A leucine in a surface loop, followed directly by a phenylalanine and a proline, marked the heart of the site on the target, a peptidase A2 domain-containing protein from Cyanophyceae. The binder was a nanobody of 121 residues, numbered here sequentially along its chain. Plausible as they may be, the structures and binding effects below were computed, not measured.

Target sequence: MPPNATTRQQNGLPYLPITLRYQGQSVTVNGLLDTGAAINVLPYSLGQQLGLNWENKAPISQLAGNLAAFESRGVRLTGIVELFPACRLALAWTRNESVPLILGQVNFFQIFQVCFDGADQFFTLQPKF

Starting nanobody: QVQLVETGGGSVQAGDSLTLSCAASERIDNVLYMGWYRQVPGKEREPVAALKLDIGKANYADSVEGRFTISRDNAKNTMYLRMSSLKPEDTAVYYCAADYIRGDDDLYNYWGQGTQVTVSS

Modelled complex:
């Protein structure tokens, strides 16, 4: 077993338990690891729960796929995954409430090396130094 | 600038106990995370124990669960790793780490220099 965090996939999907923190507010949710997502995506209701203020955030104009129809704002949050040190996440906070928390190329996969094992339905994480 | 210093490493026999200490050079408020990693030469650094101060929870790697205990002295800038029932496979350099927030919600990560633990059979 490699010396890293191992998580079982849920219904064939790689959901990662992660705690998000903003200015003293925290929420623990499952984030979908999505190598096809260009950026991390934060659903509107989670941002509200963390106390983010929509009017005070800069719009993001470059989303793709099913997110392009919805307005988004750039936000930064602290992410805490299991045993690893806290990390800084950049996310598109979106009005689209039908998407999960999405962990994508910029910047989750820049922080963590992720290995997927489709045969045994798990994935492993290791922070990059 | 915050510095972390590990102490308490050494050579022991299988079954023995050791306690590692990690002292910060100054008082740190708003600490989110304190933890221990270890590294065997030629292998990647692996997590051992973590104390998530924002939610008050301690977590352990499966290989040390039930044998190691992480704790913090609230009156001092010191974190501890109490290691009992030590095994030869626990031989490694042990590093402490801390995350804290300063100023405008800026996150800082600090690592210590490491302390050697050697467990002989």

That leucine, the target's Leu83, lay against the binder's Tyr33, Pro47, Ala50 and Asn59. The binder's CDR3 followed the target from Pro85 to Arg88, and its Asp105 formed salt bridges with target Arg21 and Arg88.

The first design carried Y33R/L107G. Tyr33, in CDR1, had rested on target Leu83, Phe84 and Pro85 and hydrogen-bonded to the Leu83 backbone, while Leu107, in CDR3, had covered target Ala86 and Cys87. Following these substitutions, the target was predicted to be bound worse than by the starting nanobody. No reliable pose emerged, but both changes probably removed useful nonpolar packing.

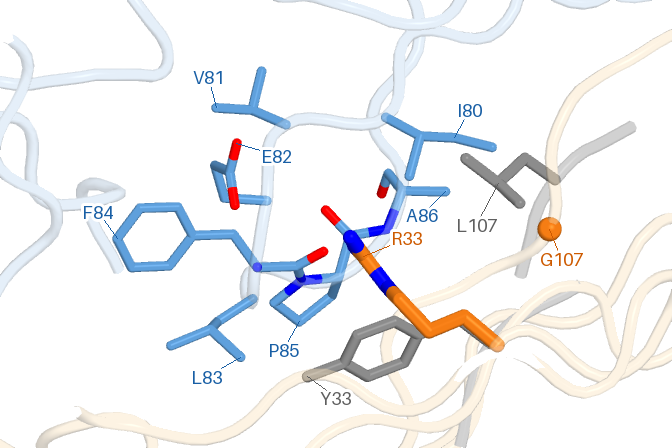
Y33R/L107G near target Leu83, Phe84, Pro85 and Ala86, with old side chains in gray, new ones in orange and target residues in blue. Each close-up shows one of several predicted models, with close polar atoms joined by dashes; the text goes by what most predictions agree on, which may be fewer bonds.

Next came L32Y/D54P. Leu32, in CDR1, had leaned on target Arg21, and Asp54, in CDR2, had only grazed target Arg21, Ser26 and Ile80. The pair made the nanobody a worse binder in the prediction and left its placement uncertain. Tyrosine may have been too bulky, or proline may have distorted CDR2.

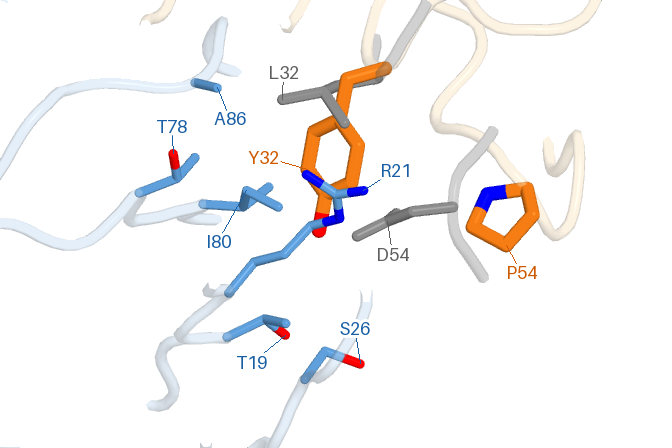
L32Y/D54P beside target Arg21, Ser26 and Ile80.

A50L/L107F enlarged two nonpolar side chains: Ala50 of CDR2, which had touched target Leu83, and Leu107, over target Ala86 and Cys87. The computed verdict was destabilizing for binding. Crowding at either position was a possible cause, though there was no dependable structure to show it.

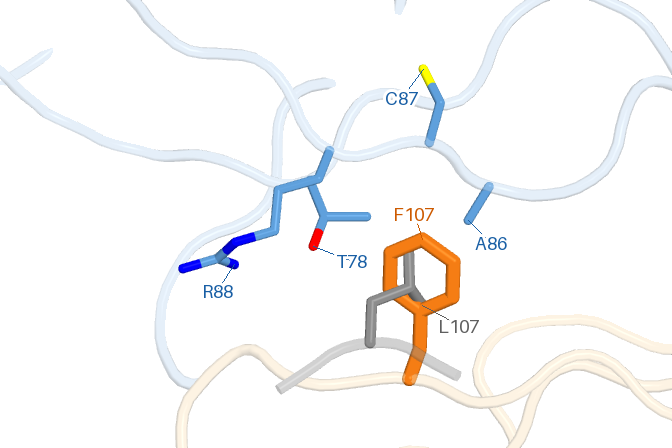
L107F with target Thr78, Ala86, Cys87 and Arg88.

D99Y/L107A changed CDR3 twice. Asp99 had contacted target Pro85 and Ala86 and hydrogen-bonded to the Ala86 backbone, next to where Leu107 packed. With these changes, the target was expected to be held less well than by the running best. The pose was unresolved; a large ring at 99 might have disrupted the backbone bond, and alanine at 107 offered little packing surface.

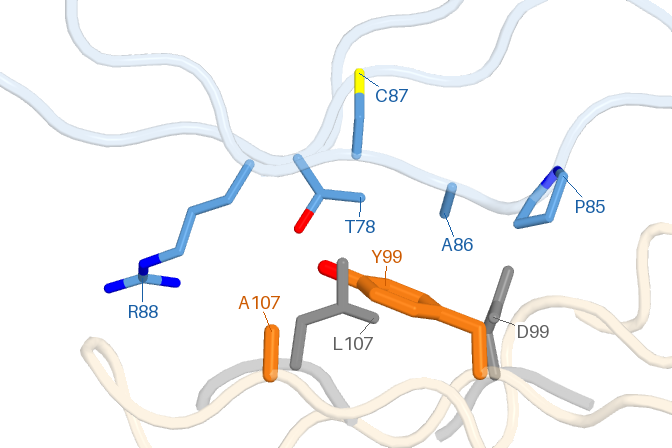
D99Y/L107A alongside target Pro85, Ala86 and Cys87.

In K52M/N109D, the CDR2 residue Lys52 had lain against target Ile80 and Glu82, bonding to the latter's backbone, and Asn109 of CDR3 had bonded to the backbone of target Ala86. The substitutions weakened predicted binding, so the starting nanobody remained the running best. No trustworthy contacts were available, but neither new side chain normally donates a hydrogen bond, which may have mattered.

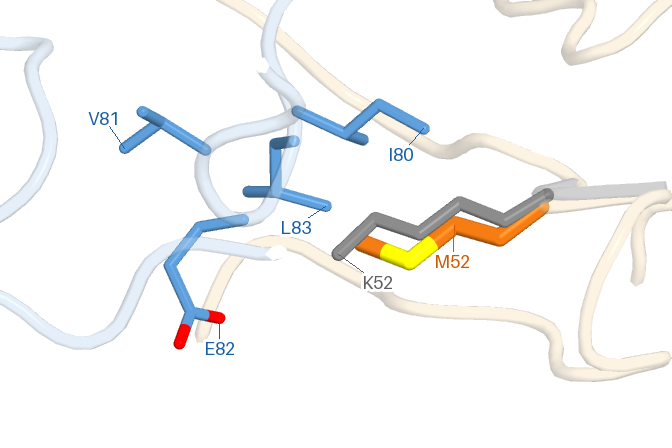
K52M near target Ile80, Glu82 and Leu83.

Y33F/K52Q altered the tyrosine that sat on target Leu83 to Pro85 and the lysine beside target Ile80 and Glu82. The modelled verdict was strongly stabilizing, and this design became the running best. Phe33 gave up the hydrogen bond but kept the ring's contacts and added target Ile80. Gln52 stayed on Ile80 and bonded to target Thr19 instead of Glu82.

Elsewhere, binder Leu32 reached target Ile80, binder Asp54 bonded to target Ser26, and binder Ile101 met target Arg21, while some contacts with target Pro3, Pro85 and Phe129 lapsed. A purely nonpolar ring and a shorter, neutral amide may have let CDR1 and CDR2 settle against the target's strands, though neither substitution could be credited alone.

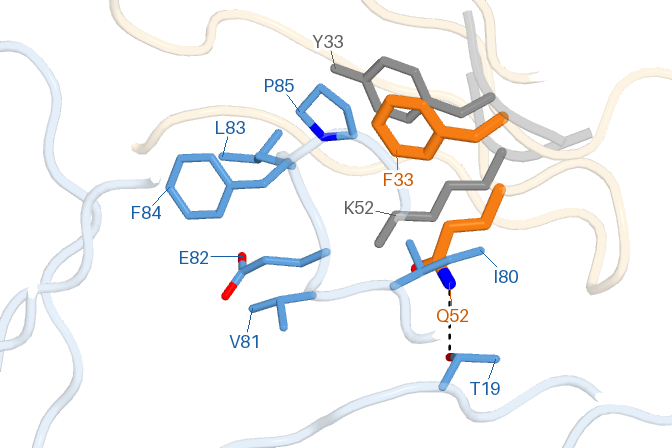
Y33F/K52Q among target Thr19, Ile80, Leu83, Phe84 and Pro85.

N59F/D105W was built on that design. Asn59, in CDR2, had touched target Glu82 and Leu83; Asp105 had paired with target Arg21 and hydrogen-bonded to target Gln23 and Arg88. Afterward, the target was predicted to be bound far worse than by the running best. No convincing pose was found. Two large aromatics may have fitted poorly, and tryptophan could not supply the salt bridge.

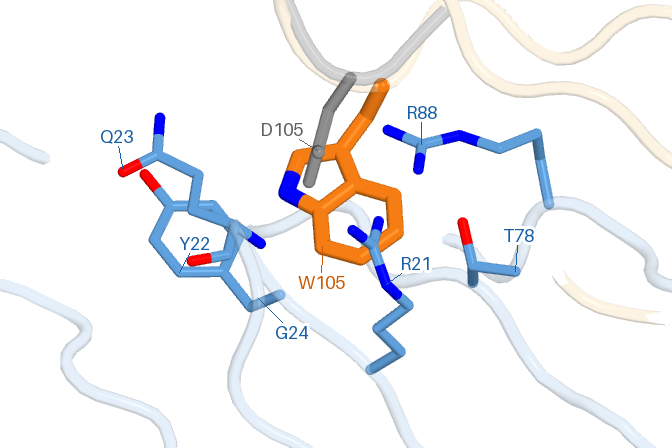
D105W near target Arg21, Gln23 and Arg88.

D54T/N109I replaced Asp54, now bonded to target Ser26, and Asn109, which at this stage had no consistent partner. The pair made computed binding much weaker, with no well-defined complex. Threonine might have failed to reproduce the aspartate's hydrogen bond, or the branched isoleucine might have reshaped CDR3.

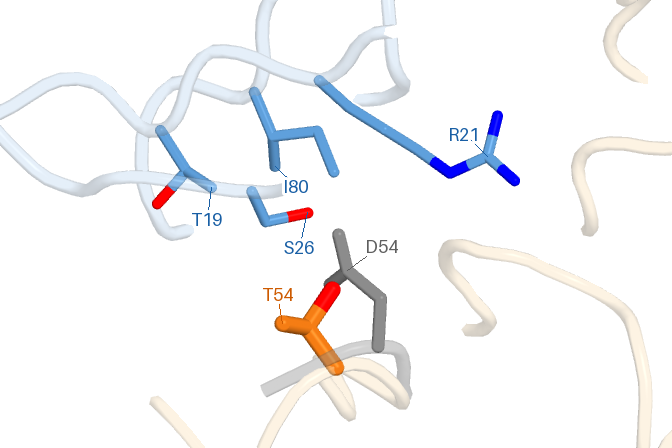
D54T beside target Thr19, Arg21 and Ser26.

L32F/L107F exchanged two leucines for rings. Leu32 had contacted target Arg21, Thr78 and Ile80, and Leu107 had spanned target Ala86 to Arg88. The predicted verdict was strongly destabilizing. The arrangement was uncertain, but the result echoed the earlier aromatic substitutions at both positions and suggested limited room.

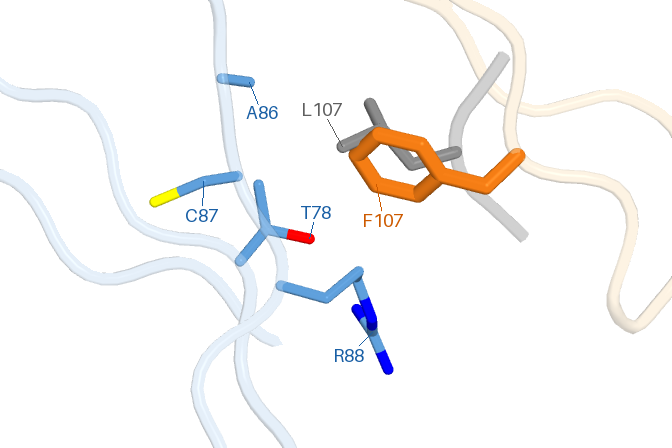
L107F next to target Thr78, Ala86 and Arg88.

Q52R/N109S changed Gln52, which had bonded to target Thr19 and touched Ile80, along with the unengaged Asn109. Following this pair, the target was expected to be bound much less well than by the running best. Without a credible pose the reason was conjectural: arginine may have been too long for the Thr19 bond, and it brought positive charge toward a surface already bearing target Arg21.

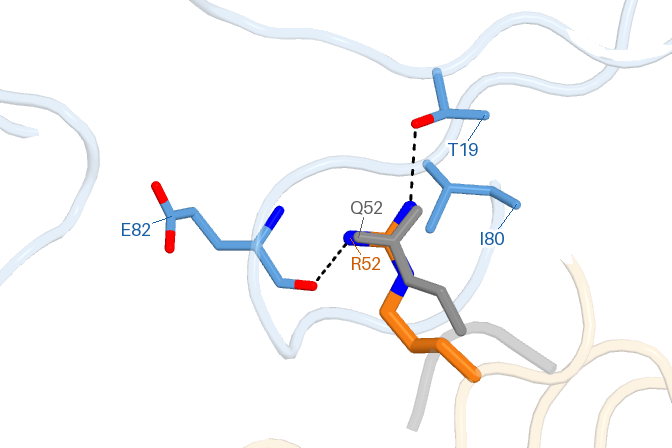
Q52R with target Thr19, Ile80 and Glu82.

L32F/I55V involved Leu32, against target Arg21, Thr78 and Ile80, and Ile55 of CDR2, which had merely brushed target Thr19, Ser26 and Thr28. These substitutions made the nanobody a far worse binder in the model. Phe32 kept the leucine's partners and added target Ala86, and binder Asp54 gained a salt bridge to target Arg21. However, binder Phe33 came off target Leu83, and binder Ile101 and Asp105 lost their interactions with Arg21. The larger ring may have gained its contact by displacing its neighbors.

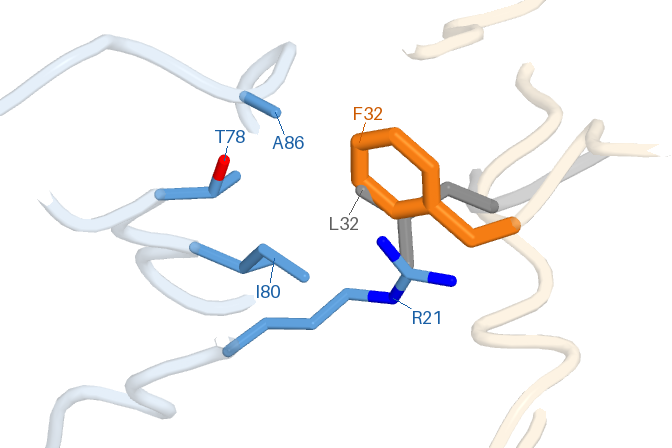
L32F among target Arg21, Thr78, Ile80 and Ala86.

D99S/L107V shortened Asp99, bonded to the backbone of target Ala86, and Leu107, lying along target Ala86 to Arg88. The computed verdict was stabilizing, and both substitutions joined the running best. Ser99 preserved the backbone bond, while Val107 kept Ala86 and Arg88 and traded Cys87 for target Thr78.

The salt bridge to target Arg21 passed from binder Asp105 to Asp54, binder Asp104 replaced Asp105 at target Gln23, and binder Arg45 touched target Met1. Smaller side chains that still did the same chemical jobs plausibly let CDR3 fit more comfortably.

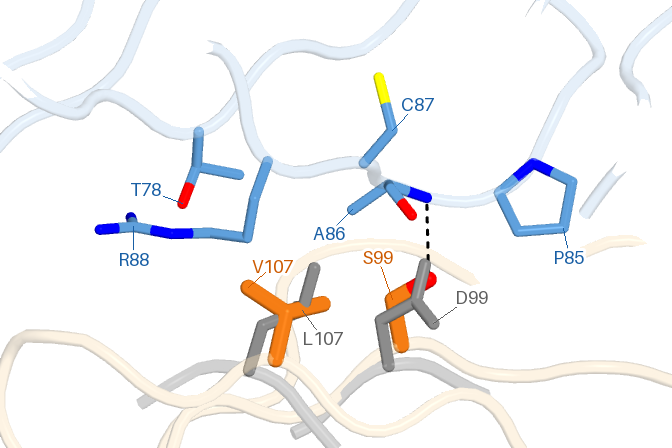
D99S/L107V against target Thr78, Ala86 and Arg88.

D105Q/N109S followed. Asp105 had by now held target Arg88 through both a salt bridge and a backbone hydrogen bond, and Asn109 had again bonded to the backbone of target Ala86. After these changes, the target was predicted to be bound about as well as by the running best, which was retained. Gln105 kept only the backbone bond, Ser109 skimmed target Pro85 and Ala86, and binder Lys57 paired with target Glu82. Either the lost interactions were worth little, or the new salt bridge may have offset them.

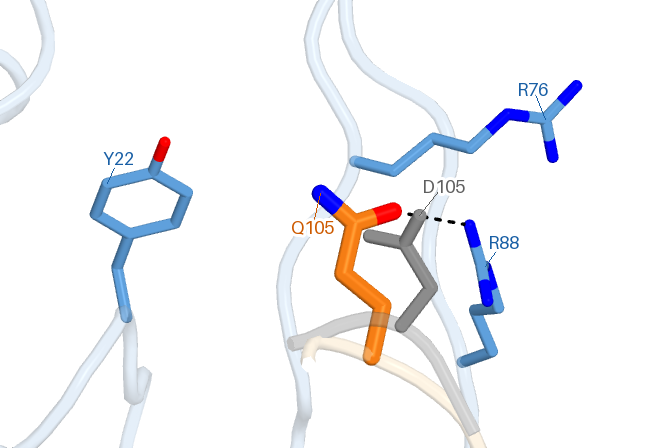
D105Q near target Tyr22, Arg76 and Arg88.

L32I/M34L lay wholly in CDR1, where Leu32 had touched target Arg21 and Ile80 and Met34 had made no lasting contact. The pair improved predicted binding and was carried forward. Ile32 had the same partners, and Leu34 still had none. Binder Asp105 regained target Arg21 and Gln23 as binder Asp104 released Gln23. The contacts at the substituted positions did not explain the gain; a subtle change in loop shape was one possibility.

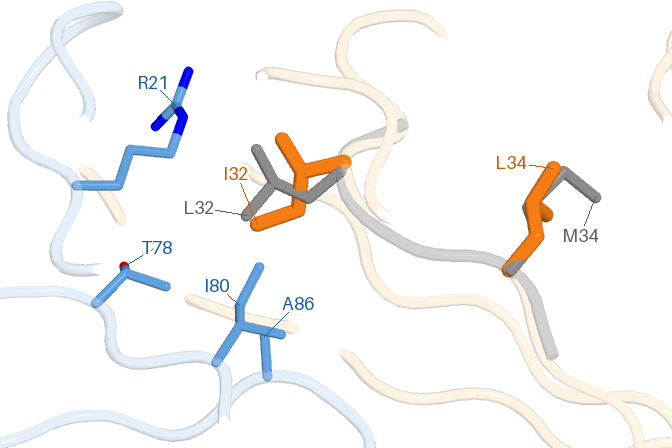
L32I/M34L with target Arg21, Thr78 and Ile80.

I32L/Q52L placed leucine at Ile32, beside target Arg21 and Ile80, and at Gln52, which had touched Ile80 and bonded to target Thr19. The modelled verdict was destabilizing, and the pair was dropped. Leu32 kept its contacts and added target Thr78. Leu52 retained Ile80 but lost the hydrogen bond, and binder Asn59 slipped off target Leu83. The missing amide was a likely cause, although the reversal at 32 may have contributed.

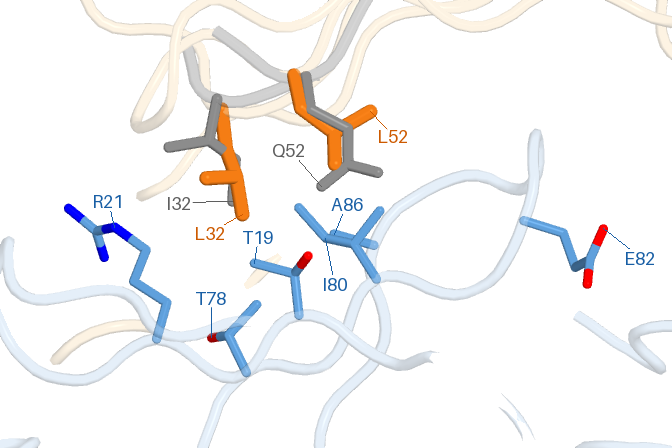
I32L/Q52L beside target Thr19, Arg21 and Ile80.

The best design overall therefore carried L32I/Y33F/M34L/K52Q/D99S/L107V. It was predicted to bind far better than the start, with a confidently modelled interface.

Final nanobody: QVQLVETGGGSVQAGDSLTLSCAASERIDNVIFLGWYRQVPGKEREPVAALQLDIGKANYADSVEGRFTISRDNAKNTMYLRMSSLKPEDTAVYYCAASYIRGDDDVYNYWGQGTQVTVSS

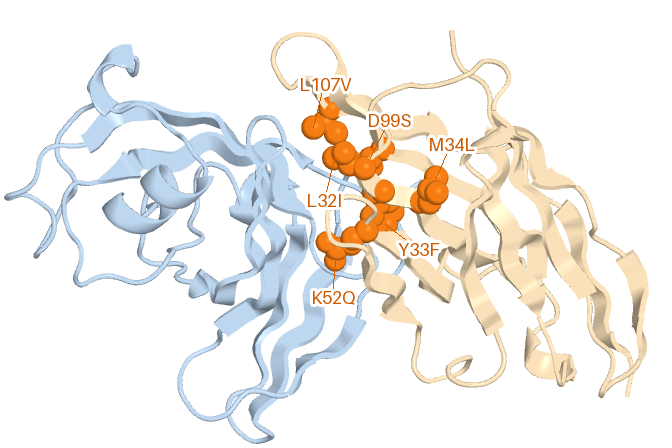
The whole final complex, with the target in pale blue, the binder in pale orange and the side chains that differ from the start as orange spheres.

Because substitutions came in pairs, the preferences at single positions remained inferences. The predictions favored a nonpolar ring at binder position 33, covering target Ile80 and Leu83 to Pro85, supported by binder Tyr37, Pro47, Ala50 and Asn59. Around that core they favored compact, branched aliphatic residues at 32 and 107, with leucine at 34 making no direct contact. The preferred polar partners were glutamine at 52 for target Thr19, aspartate at 54 for target Arg21 and Ser26, and serine at 99 for the backbone of target Ala86. Binder positions 105 and 109 tolerated a modest polar exchange.

The predictions went against designs with aromatics at binder positions 32, 59, 99, 105 or 107, arginine at 33 or 52, nonpolar residues at 52, replacements for Asp54, or glycine or alanine at 107. On the whole, they favored close fit and well-placed hydrogen bonds over added bulk.